# A minibinder against a Vitreoscilla GAF domain-containing protein

The binder covered a patch of helices, strands and loops on a GAF domain-containing protein from Vitreoscilla, where exposed hydrophobic side chains lay among charged ones. The structures and binding outcomes described here all came from computation, and none was measured.

Target sequence: MSQNLIKDYLRTQGIKLPIEMVQVAYLTLGTVYNVAEVKDLPANLWQDTTHDFDAVSVLEQSGIHNDFLRSVYAVLDSTFQRYPAKVALYVVQPEVEGLVLNRFWHNGMNMPQSLNAAEHGQCLLHRVAQTGWGQLIDDAQRWVNISEMSAEESHLGLSQMLWPLTTPSGAVLGVLYVTSPEVAAFDENAQAWWLGAALTVADALYNVFPPVGADLED

Starting binder, 94 residues: ELYINAMHTVTRDPDGRLIVRFSVDNDIYEGEAEQESDNRLRVIDEARVIDTDEDSSLRDVSADYNFRRQRARSIRFRDEDGDTHEFERRPFER

The predicted pose of the binder on its target:
Amino acid sequence: MSQNLIKDYLRTQGIKLPIEMVQVAYLTLGTVYNVAEVKDLPANLWQDTTHDFDAVSVLEQSGIHNDFLRSVYAVLDSTFQRYPAKVALYVVQPEVEGLVLNRFWHNGMNMPQSLNAAEHGQCLLHRVAQTGWGQLIDDAQRWVNISEMSAEESHLGLSQMLWPLTTPSGAVLGVLYVTSPEVAAFDENAQAWWLGAALTVADALYNVFPPVGADLED
Amino acid sequence: ELYINAMHTVTRDPDGRLIVRFSVDNDIYEGEAEQESDNRLRVIDEARVIDTDEDSSLRDVSADYNFRRQRARSIRFRDEDGDTHEFERRPFER
């Protein structure tokens, strides 16, 4: 867990957070990930019967992902306890063409369980996954006013962060979406801790869901 | 001070003109661009802020942009004080 990993992400995304703040969060959450206790998974965070996708059932069929889900949940819950927010974790569906994301975790964020290019290619989260560039939004209404965000997306929160979950090669494995109802709600500490969570989850995803074709990109 | 720089959108209008939008310090800028190569674009004059009433612009805007993947590898611009900024999206090593 070197400062070079964090420095490269911050430089790549154009983020001017103090490296030390992100490092504290990343190291702390890495420990949380590795020692997470088993907890019952809330059904409403993992399942959306209207889309026939069930992350828990898919991962249980593989047999190797129950510890993964518990550890990711522990990281996201630990971060939430420090800096409360609405949160959703979207993961790129492995071995599927056309960039499809499935929601693996949320705490009440009202969004579709599955996002695909044809139906959702203009939504901000899908665009972040497509471009690999995260967003920090202090006032979502300004984005709605210029048609860069829908009114429905702004109702998720006036402050928003979207952190792409990237491999070392820069391929996108998912997006961590964090919102708050207040304008400019995320100070440097909140940004550093949610970014630390994103980096921790990206490490975990890299070991479980190799990106489709991403190793052959520029 | 904290900001995110992102290549937000690159679109073509019906006349084939490239329109680029990107964010700097939570402001969204827009400019007309031309494609210099398969992996590079340049804003013709300036990119102007579009999400506030402020009179702000960025000059010398260019990007290493993969048109096939719709992904920017870098963006460079010069602010009104004459300072040059460059942000580069690249793989990081473990």
């Amino acid at each position: 867990m070197s400062q070079n990993l964090i420095k490269d992400y911050l430089r790549t995304q154009g983020i001017k957070l103090p490296i030390e703040m992100v490092q504290v969060a990343y190291l702390t959450l890495g420990t949380v990930y590795n020692v997470a206790e088993v907890k019952d998974l809330p059904a409403n965070l993992w399942q959306d019967t209207t889309h026939d996708f069930d992350a828990v059932s898919v991962l249980e069929q593989s047999g190797i992902h129950n510890d993964f889900l518990r550890s990711v949940y522990a990281v996201l819950d630990s971060t939430f306890q420090r800096y409360p927010a609405k949160v959703a974790l979207y993961v790129v569906q492995p071995e599927v063409e056309g960039l499809v994301l499935n929601r693996f975790w949320h705490n009440g964020m009202n969004m579709p369980q599955s996002l695909n290019a044809a139906e959702h290619g203009q939504c901000l989260l899908h665009r972040v996954a497509q471009t690999g560039w995260g967003q920090l939004i202090d006032d979502a209404q300004r984005w709605v006013n210029i048609s860069e965000m829908s009114a429905e997306e702004s109702h998720l929160g006036l402050s928003q962060m979207l952190w792409p979950l990237t491999t070392p090669s820069g391929a996108v494995l998912g997006v961590l979406y964090v919102t708050s109802p207040e304008v400019a709600a995320f100070d440097e500490n909140a940004q550093a801790w949610w970014l630390g969570a994103a980096l921790t989850v990206a490490d975990a995803l890299y070991n479980v869901f190799p990106p489709v074709g991403a190793d052959l990109e520029d | 001070e904290l900001y995110i720089n992102a290549m937000h959108t690159v679109t073509r209008d019906p006349d084939g003109r490239l329109i680029v939008r990107f964010s700097v310090d939570n402001d969204i800028y827009e400019g007309e661009a031309e494609q210099e190569s398969d992996n590079r674009l340049r804003v013709i004059d300036e990119a102007r802020v579009i999400d506030t009433d402020e009179d702000s612009s960025l000059r010398d805007v260019s990007a290493d942009y993969n048109f096939r993947r719709q992904r920017a590898r870098s963006i460079r611009f010069r602010d009104e004080d004459g300072d040059t900024h460059e942000f580069e999206r690249r793989p990081f090593e473990r």

At the start, the binder's C-terminal end lay along the target's N-terminal helix and Pro168 loop, while its strands and loops met Trp133, Arg142, Trp143 and Ile146. A script chose the mutations, and each step was built on and compared with the reference, the best design up to that point.

## The binder's ends and neighboring strands

Step 1 combined H8Y, S74Y and R94K. Binder His8 had hydrogen-bonded to target Gln135 and rested on Trp143, and binder Ser74 had no steady contact. Binder Arg94 had lain against target Pro168 and Tyr206, forming a salt bridge with Asp203. The variant's predicted grip on the target loosened, and it was dropped. It could not be placed reliably, so no single mutation could be blamed.

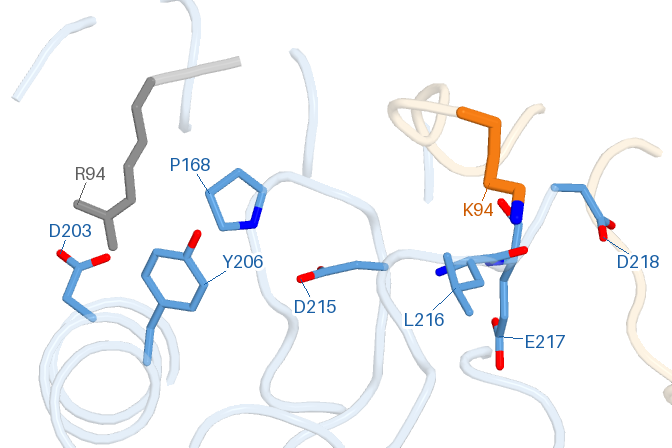
R94K overlaid on the earlier pose near target Pro168, Asp203 and Tyr206, with the old side chain gray, the new one orange and target residues blue. Each close-up shows one of several predicted models, with close polar atoms joined by dashes; a bond that most other predictions lack is treated as absent in the text.

Step 2 made R94P alone, replacing the same arginine beside target Pro168, Asp203 and Tyr206. In the model, binding appeared essentially unaffected, and the reference stayed. Proline made no lasting contact, and binder Phe92 came off target Tyr9. The terminal salt bridge therefore seemed dispensable, perhaps because a mobile, solvent-exposed chain end gains little from one.

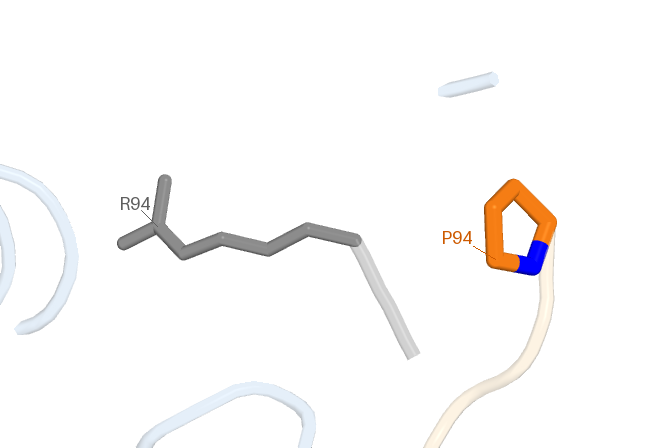
R94P, with no target residue near enough to be drawn.

Step 3 combined I4E, E88K and F92K. Binder Ile4 had grazed target Gln13, Gly14 and Ile15, and binder Glu88 had made a backbone hydrogen bond to Thr12. Binder Phe92 had sat against target Leu5, Asp8, Tyr9 and Pro168, with a backbone bond to the proline. Carrying these mutations, the binder was predicted to bind far worse than the reference and was discarded. No dependable pose emerged. Putting a charge in place of a well-packed ring was a plausible cause, though it was not isolated.

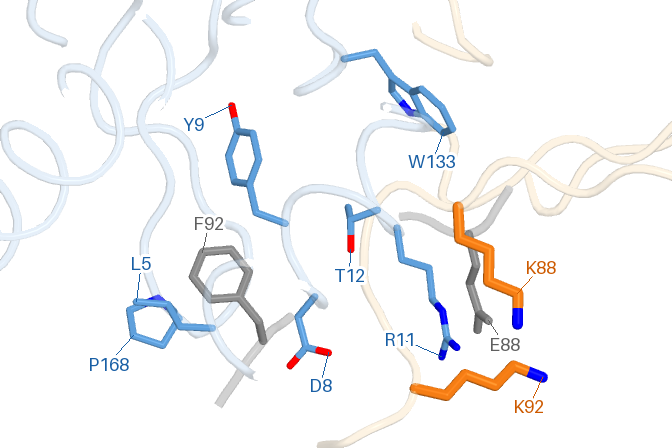
F92K and E88K overlaid on the earlier pose, with target Leu5, Tyr9, Thr12 and Pro168.

Step 4 combined L2Y, E88K and R90F. Binder Leu2 had brushed target Lys16, Glu88 had its backbone bond to target Thr12, and Arg90 had sat near the like-charged target Arg11. The predicted grip tightened, and this variant became the reference.

Binder Tyr2 now leaned on target Lys16, while Lys88 made only glancing contact. Binder Phe90 settled against target Leu5, Asp8, Tyr9 and Thr166, as Phe92 lost its Tyr9 contact and Pro168 backbone bond. Trading charge repulsion for aromatic packing probably helped, but the credit belonged to the mutations as a set.

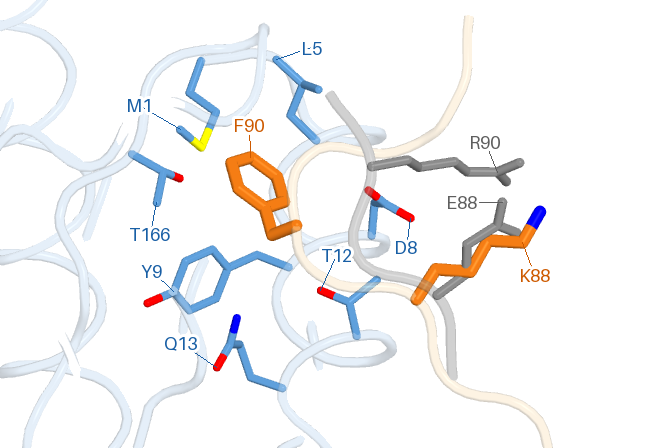
R90F and E88K, with target Leu5, Asp8, Tyr9, Thr12 and Thr166.

Step 5 made Y3F. In the reference, binder Tyr3 had lain against target Leu10, Arg11, Gly14 and Ile15. The modeled change appeared to enhance binding and was carried forward. Phe3 nestled against target Ile15, Leu136 and Trp163 and made a backbone hydrogen bond with Gly14, while binder Lys88 gained one with Thr12. Without its hydroxyl, the ring could presumably enter this hydrophobic pocket without burying an unpaired polar group.

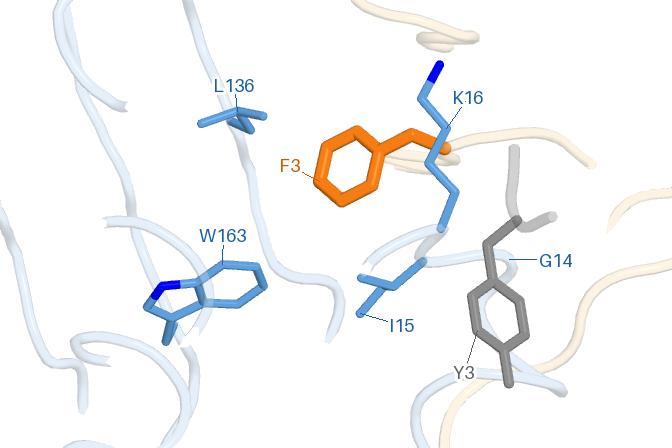
Y3F, with target Gly14, Ile15, Leu136 and Trp163.

## Around target Asp138 and Arg142

Step 6 made N26D. Binder Asn26 had rested against target Asp138, its backbone hydrogen-bonded to Arg142. Carrying N26D, the binder was expected to bind far worse than the reference, and the mutation was not kept. The model gave no trustworthy placement. Because aspartate is nearly the same shape as asparagine, the likely cause was a new negative charge beside Asp138, along with the loss of an amide donor.

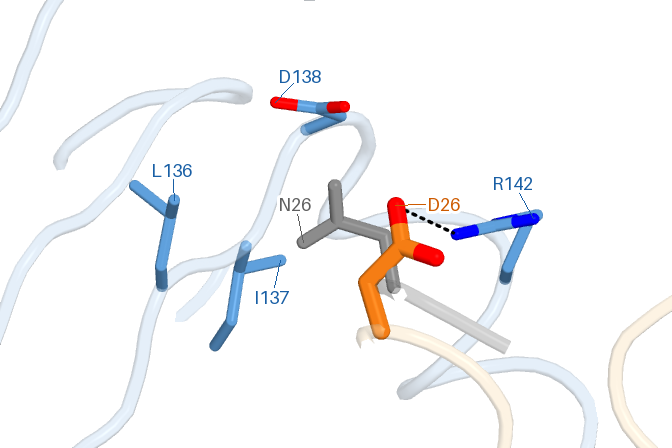
N26D, with target Asp138 and Arg142.

Step 7 combined I50M, D51L and F87M. Binder Ile50 had touched target Ile146, Asp51 had formed a salt bridge with target Arg142, and Phe87 had covered target Thr12, Gln13 and Gly14. The predicted grip neither tightened nor loosened appreciably, so the reference stood. Met50 stayed on Ile146, Leu51 spread over Arg142, Trp143 and Ile146, and Met87 lay on Arg11 and Thr12. The added nonpolar contact may have offset the lost salt bridge and other losses, including the backbone bonds of binder Phe3 and Asn26.

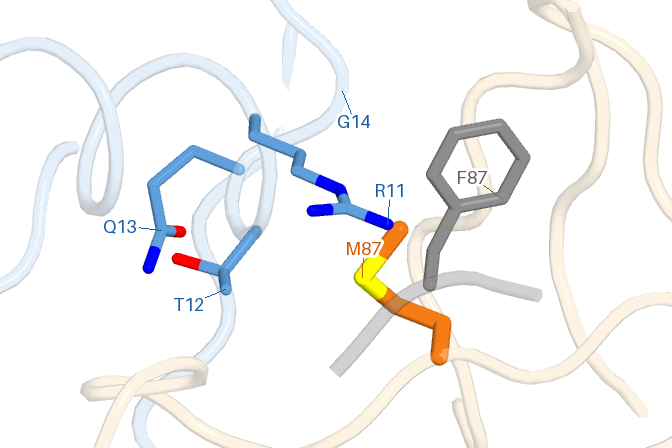
F87M, with target Arg11, Thr12, Gln13 and Gly14.

## Target Thr12 to Lys16 and Trp133

Step 8 made F87M alone, removing the ring that covered target Thr12 to Gly14. In the model it appeared to impair binding, and it was set aside. Met87 turned toward target Trp133, and the backbone bonds from binder Phe3 to Gly14 and from Lys88 to Thr12 disappeared. A flat, rigid ring may have braced this region better than flexible methionine. The comparison also suggested that I50M and D51L together had compensated in step 7.

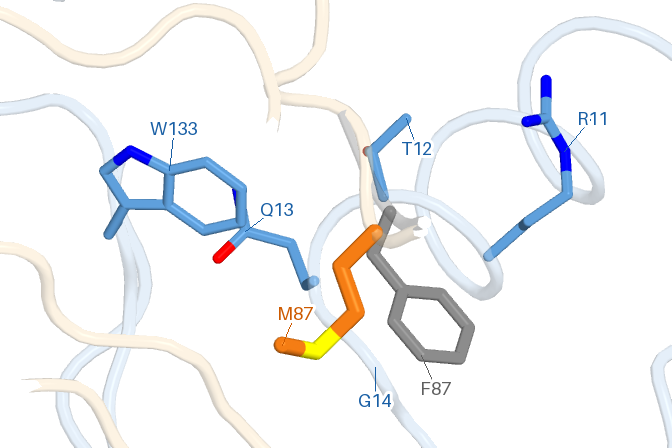
F87M, with target Thr12, Gln13, Gly14 and Trp133.

Step 9 made K88I, where binder Lys88 had shared a backbone hydrogen bond with target Thr12. With K88I, the binder was predicted to bind far worse than the reference, so lysine stayed. Ile88 only skimmed Thr12, binder Phe87 lost contact with it, and binder Arg69 lost its backbone bond to target Gln130. Both glutamate and lysine had been able to support the Thr12 bond, so isoleucine's branched, nonpolar side chain may have shifted the strand.

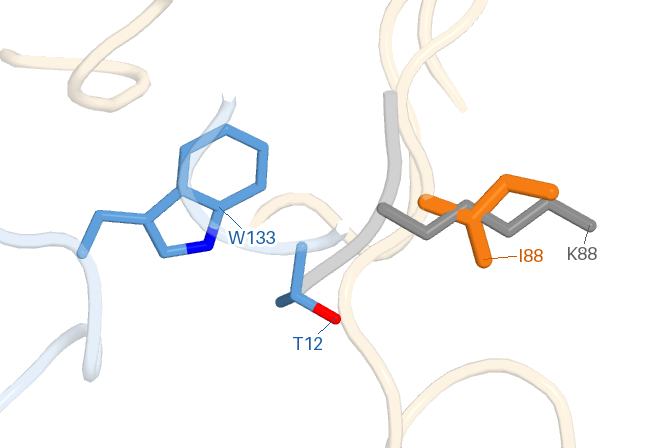
K88I, with target Thr12 and Trp133.

Step 10 made M7Q, at a binder methionine that had only grazed target Trp133. The predicted grip loosened sharply, and the variant was rejected. Gln7 reached target Leu124 and hydrogen-bonded to the Trp133 backbone. However, the backbone bonds from binder Ala72 to Trp133 and from Arg69 to Gln130 were lost. Satisfying the new polar group apparently rearranged the interface at a cost greater than the new contacts repaid.

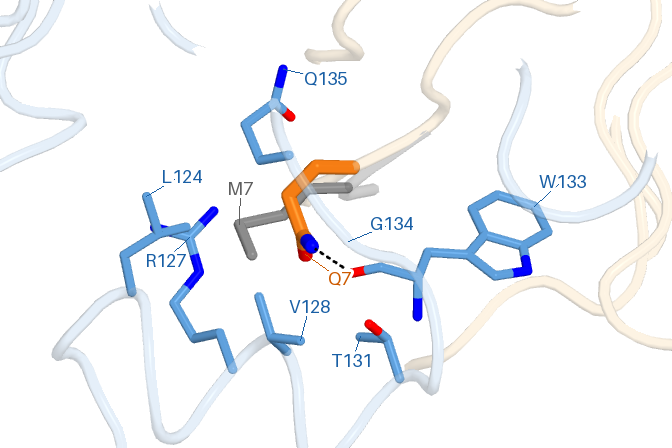
M7Q, with target Leu124, Thr131 and Trp133.

Step 11 made Y2L, restoring the starting residue. Binder Tyr2 by then had only light contact with target Gly14, Ile15 and Lys16. The modeled reversal appeared to impair binding, and tyrosine was retained. Leu2 lay against target Leu17, while binder Phe3 lost its Gly14 bond and Asn5 left target Gln135. Tyrosine seemed to help position the binder's N-terminal segment, which supported a role for L2Y in step 4.

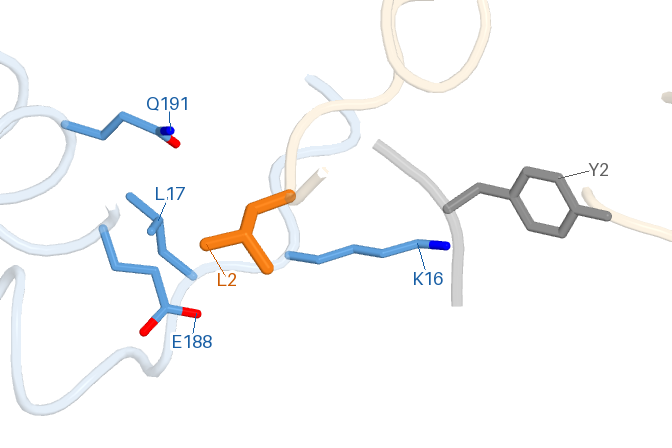
Y2L, with target Lys16, Leu17, Glu188 and Gln191.

## The target's acidic tail and Glu148

Step 12 made R73N. Binder Arg73 had lain against the target's terminal Asp218 and hydrogen-bonded to its backbone. Carrying R73N, the binder was predicted to bind worse than the reference, which was kept. Asn73 merely brushed target Trp133, and the backbone bonds to Gly14 and Thr12 vanished. The short, neutral side chain probably lacked the reach and charge to hold the acidic tail.

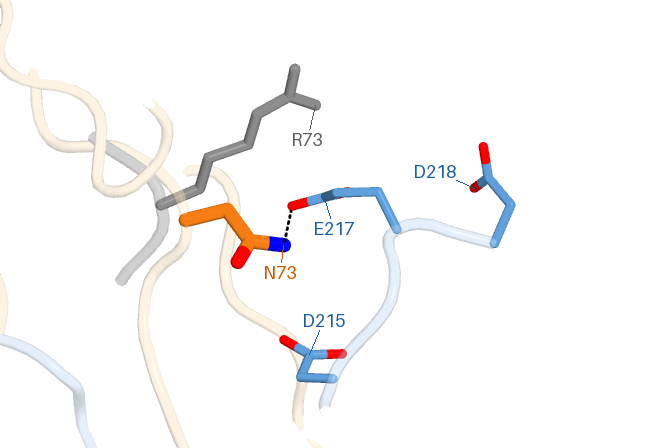
R73N, with target Asp215, Glu217 and Asp218.

Step 13 combined R21M, R73Q and F87L. Binder Arg21 had formed a salt bridge with target Glu148 and a hydrogen bond to the Ile146 backbone. Binder Arg73 had held target Asp218, and Phe87 had covered Thr12 to Gly14. The predicted grip loosened greatly, and none of these was kept. No reliable pose was found. Losses at positions 73 and 87 fitted the earlier single mutations, but Arg21's own share remained unknown.

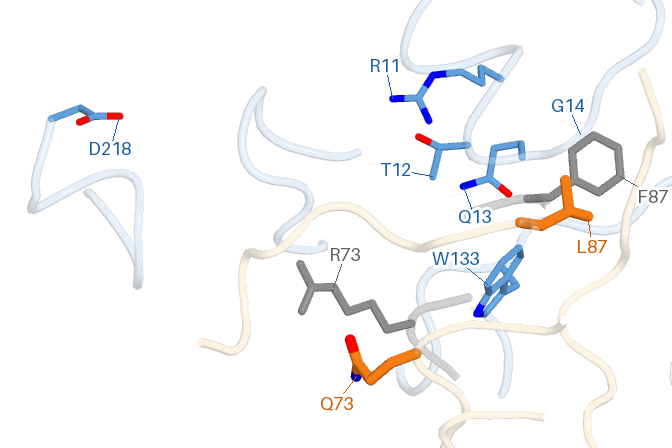
F87L and R73Q, with target Thr12, Gln13, Gly14 and Asp218.

## The target's Pro168 and Trp133 loops

Step 14 made P91G, where binder Pro91 had rested on target Pro168 and Gly170. In the model it appeared to enhance binding, and the variant became the reference. Gly91 itself hardly met the target, but neighboring Phe90 gained packing against target Thr166 and Pro168. Releasing proline's backbone constraint probably let that ring seat more fully.

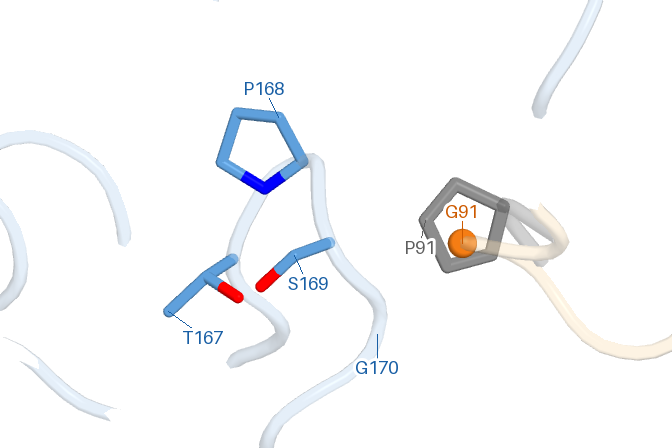
P91G, with target Thr167, Pro168, Ser169 and Gly170.

Step 15 made M7F, with binder Met7 lightly touching target Thr131 and Trp133. Carrying M7F, the binder was predicted to bind much like the reference, so methionine stayed. Phe7 touched the same residues just as lightly, and new polar contacts elsewhere, including a salt bridge from binder Arg71 to target Asp215, brought no clear gain. Together with step 10, this suggested that nonpolar character mattered more here than shape.

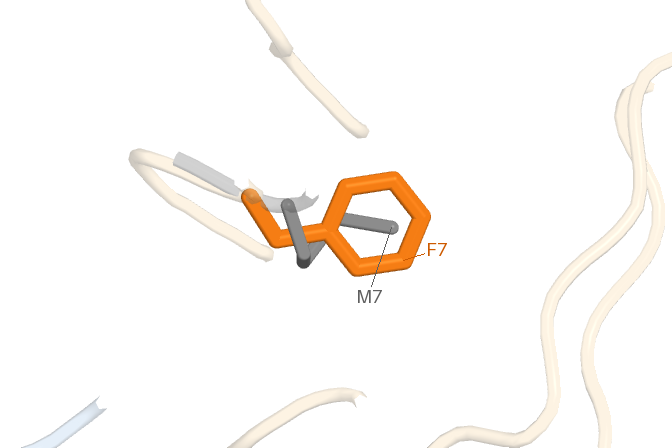
M7F, with no target residue close enough to appear.

## The whole interface

The best design came from step 14 and carried L2Y, Y3F, E88K, R90F and P91G. It had a confidently modeled interface and was predicted to bind far better than the starting binder.

Final sequence: EYFINAMHTVTRDPDGRLIVRFSVDNDIYEGEAEQESDNRLRVIDEARVIDTDEDSSLRDVSADYNFRRQRARSIRFRDEDGDTHEFKRFGFER

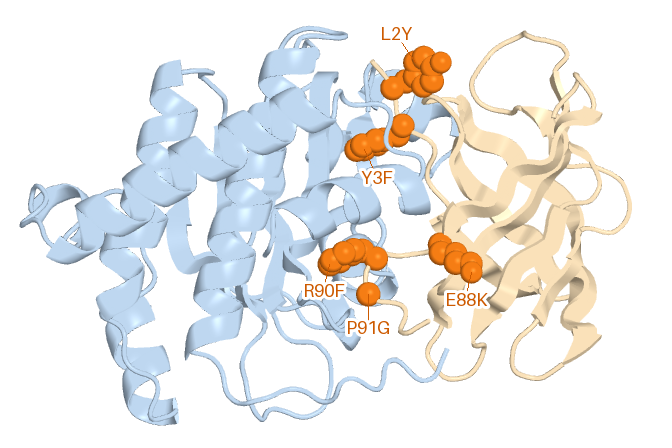
The final complex, with the target pale blue, the binder pale orange and the side chains that differ from the start as orange spheres.

The predictions favored aromatic residues around the target's N-terminal region. Binder Phe3 filled the pocket at target Ile15, Leu136 and Trp163, supported by Tyr2, and binder Phe87 covered target Gln13 and Gly14. Binder Phe90, never tested alone, lay on target Met1, Tyr9, Thr166 and Pro168, with flexible Gly91 beside it. Backbone hydrogen bonds to target Thr12, Gly14, Gln130 and Trp133 accompanied the best design, and weaker variants often lost some of them.

Around these contacts, the models favored a neutral amide at binder position 26 facing target Asp138, an arginine at 73 reaching target Asp218, and a nonpolar residue at 7. Binder Arg21 paired with target Glu148, though its importance was not isolated, while position 94 tolerated losing its salt bridge. The predictions argued against a negative charge at 26, glutamine at 7, isoleucine at 88, a short neutral residue at 73, and giving up the rings at 2 or 87 on their own.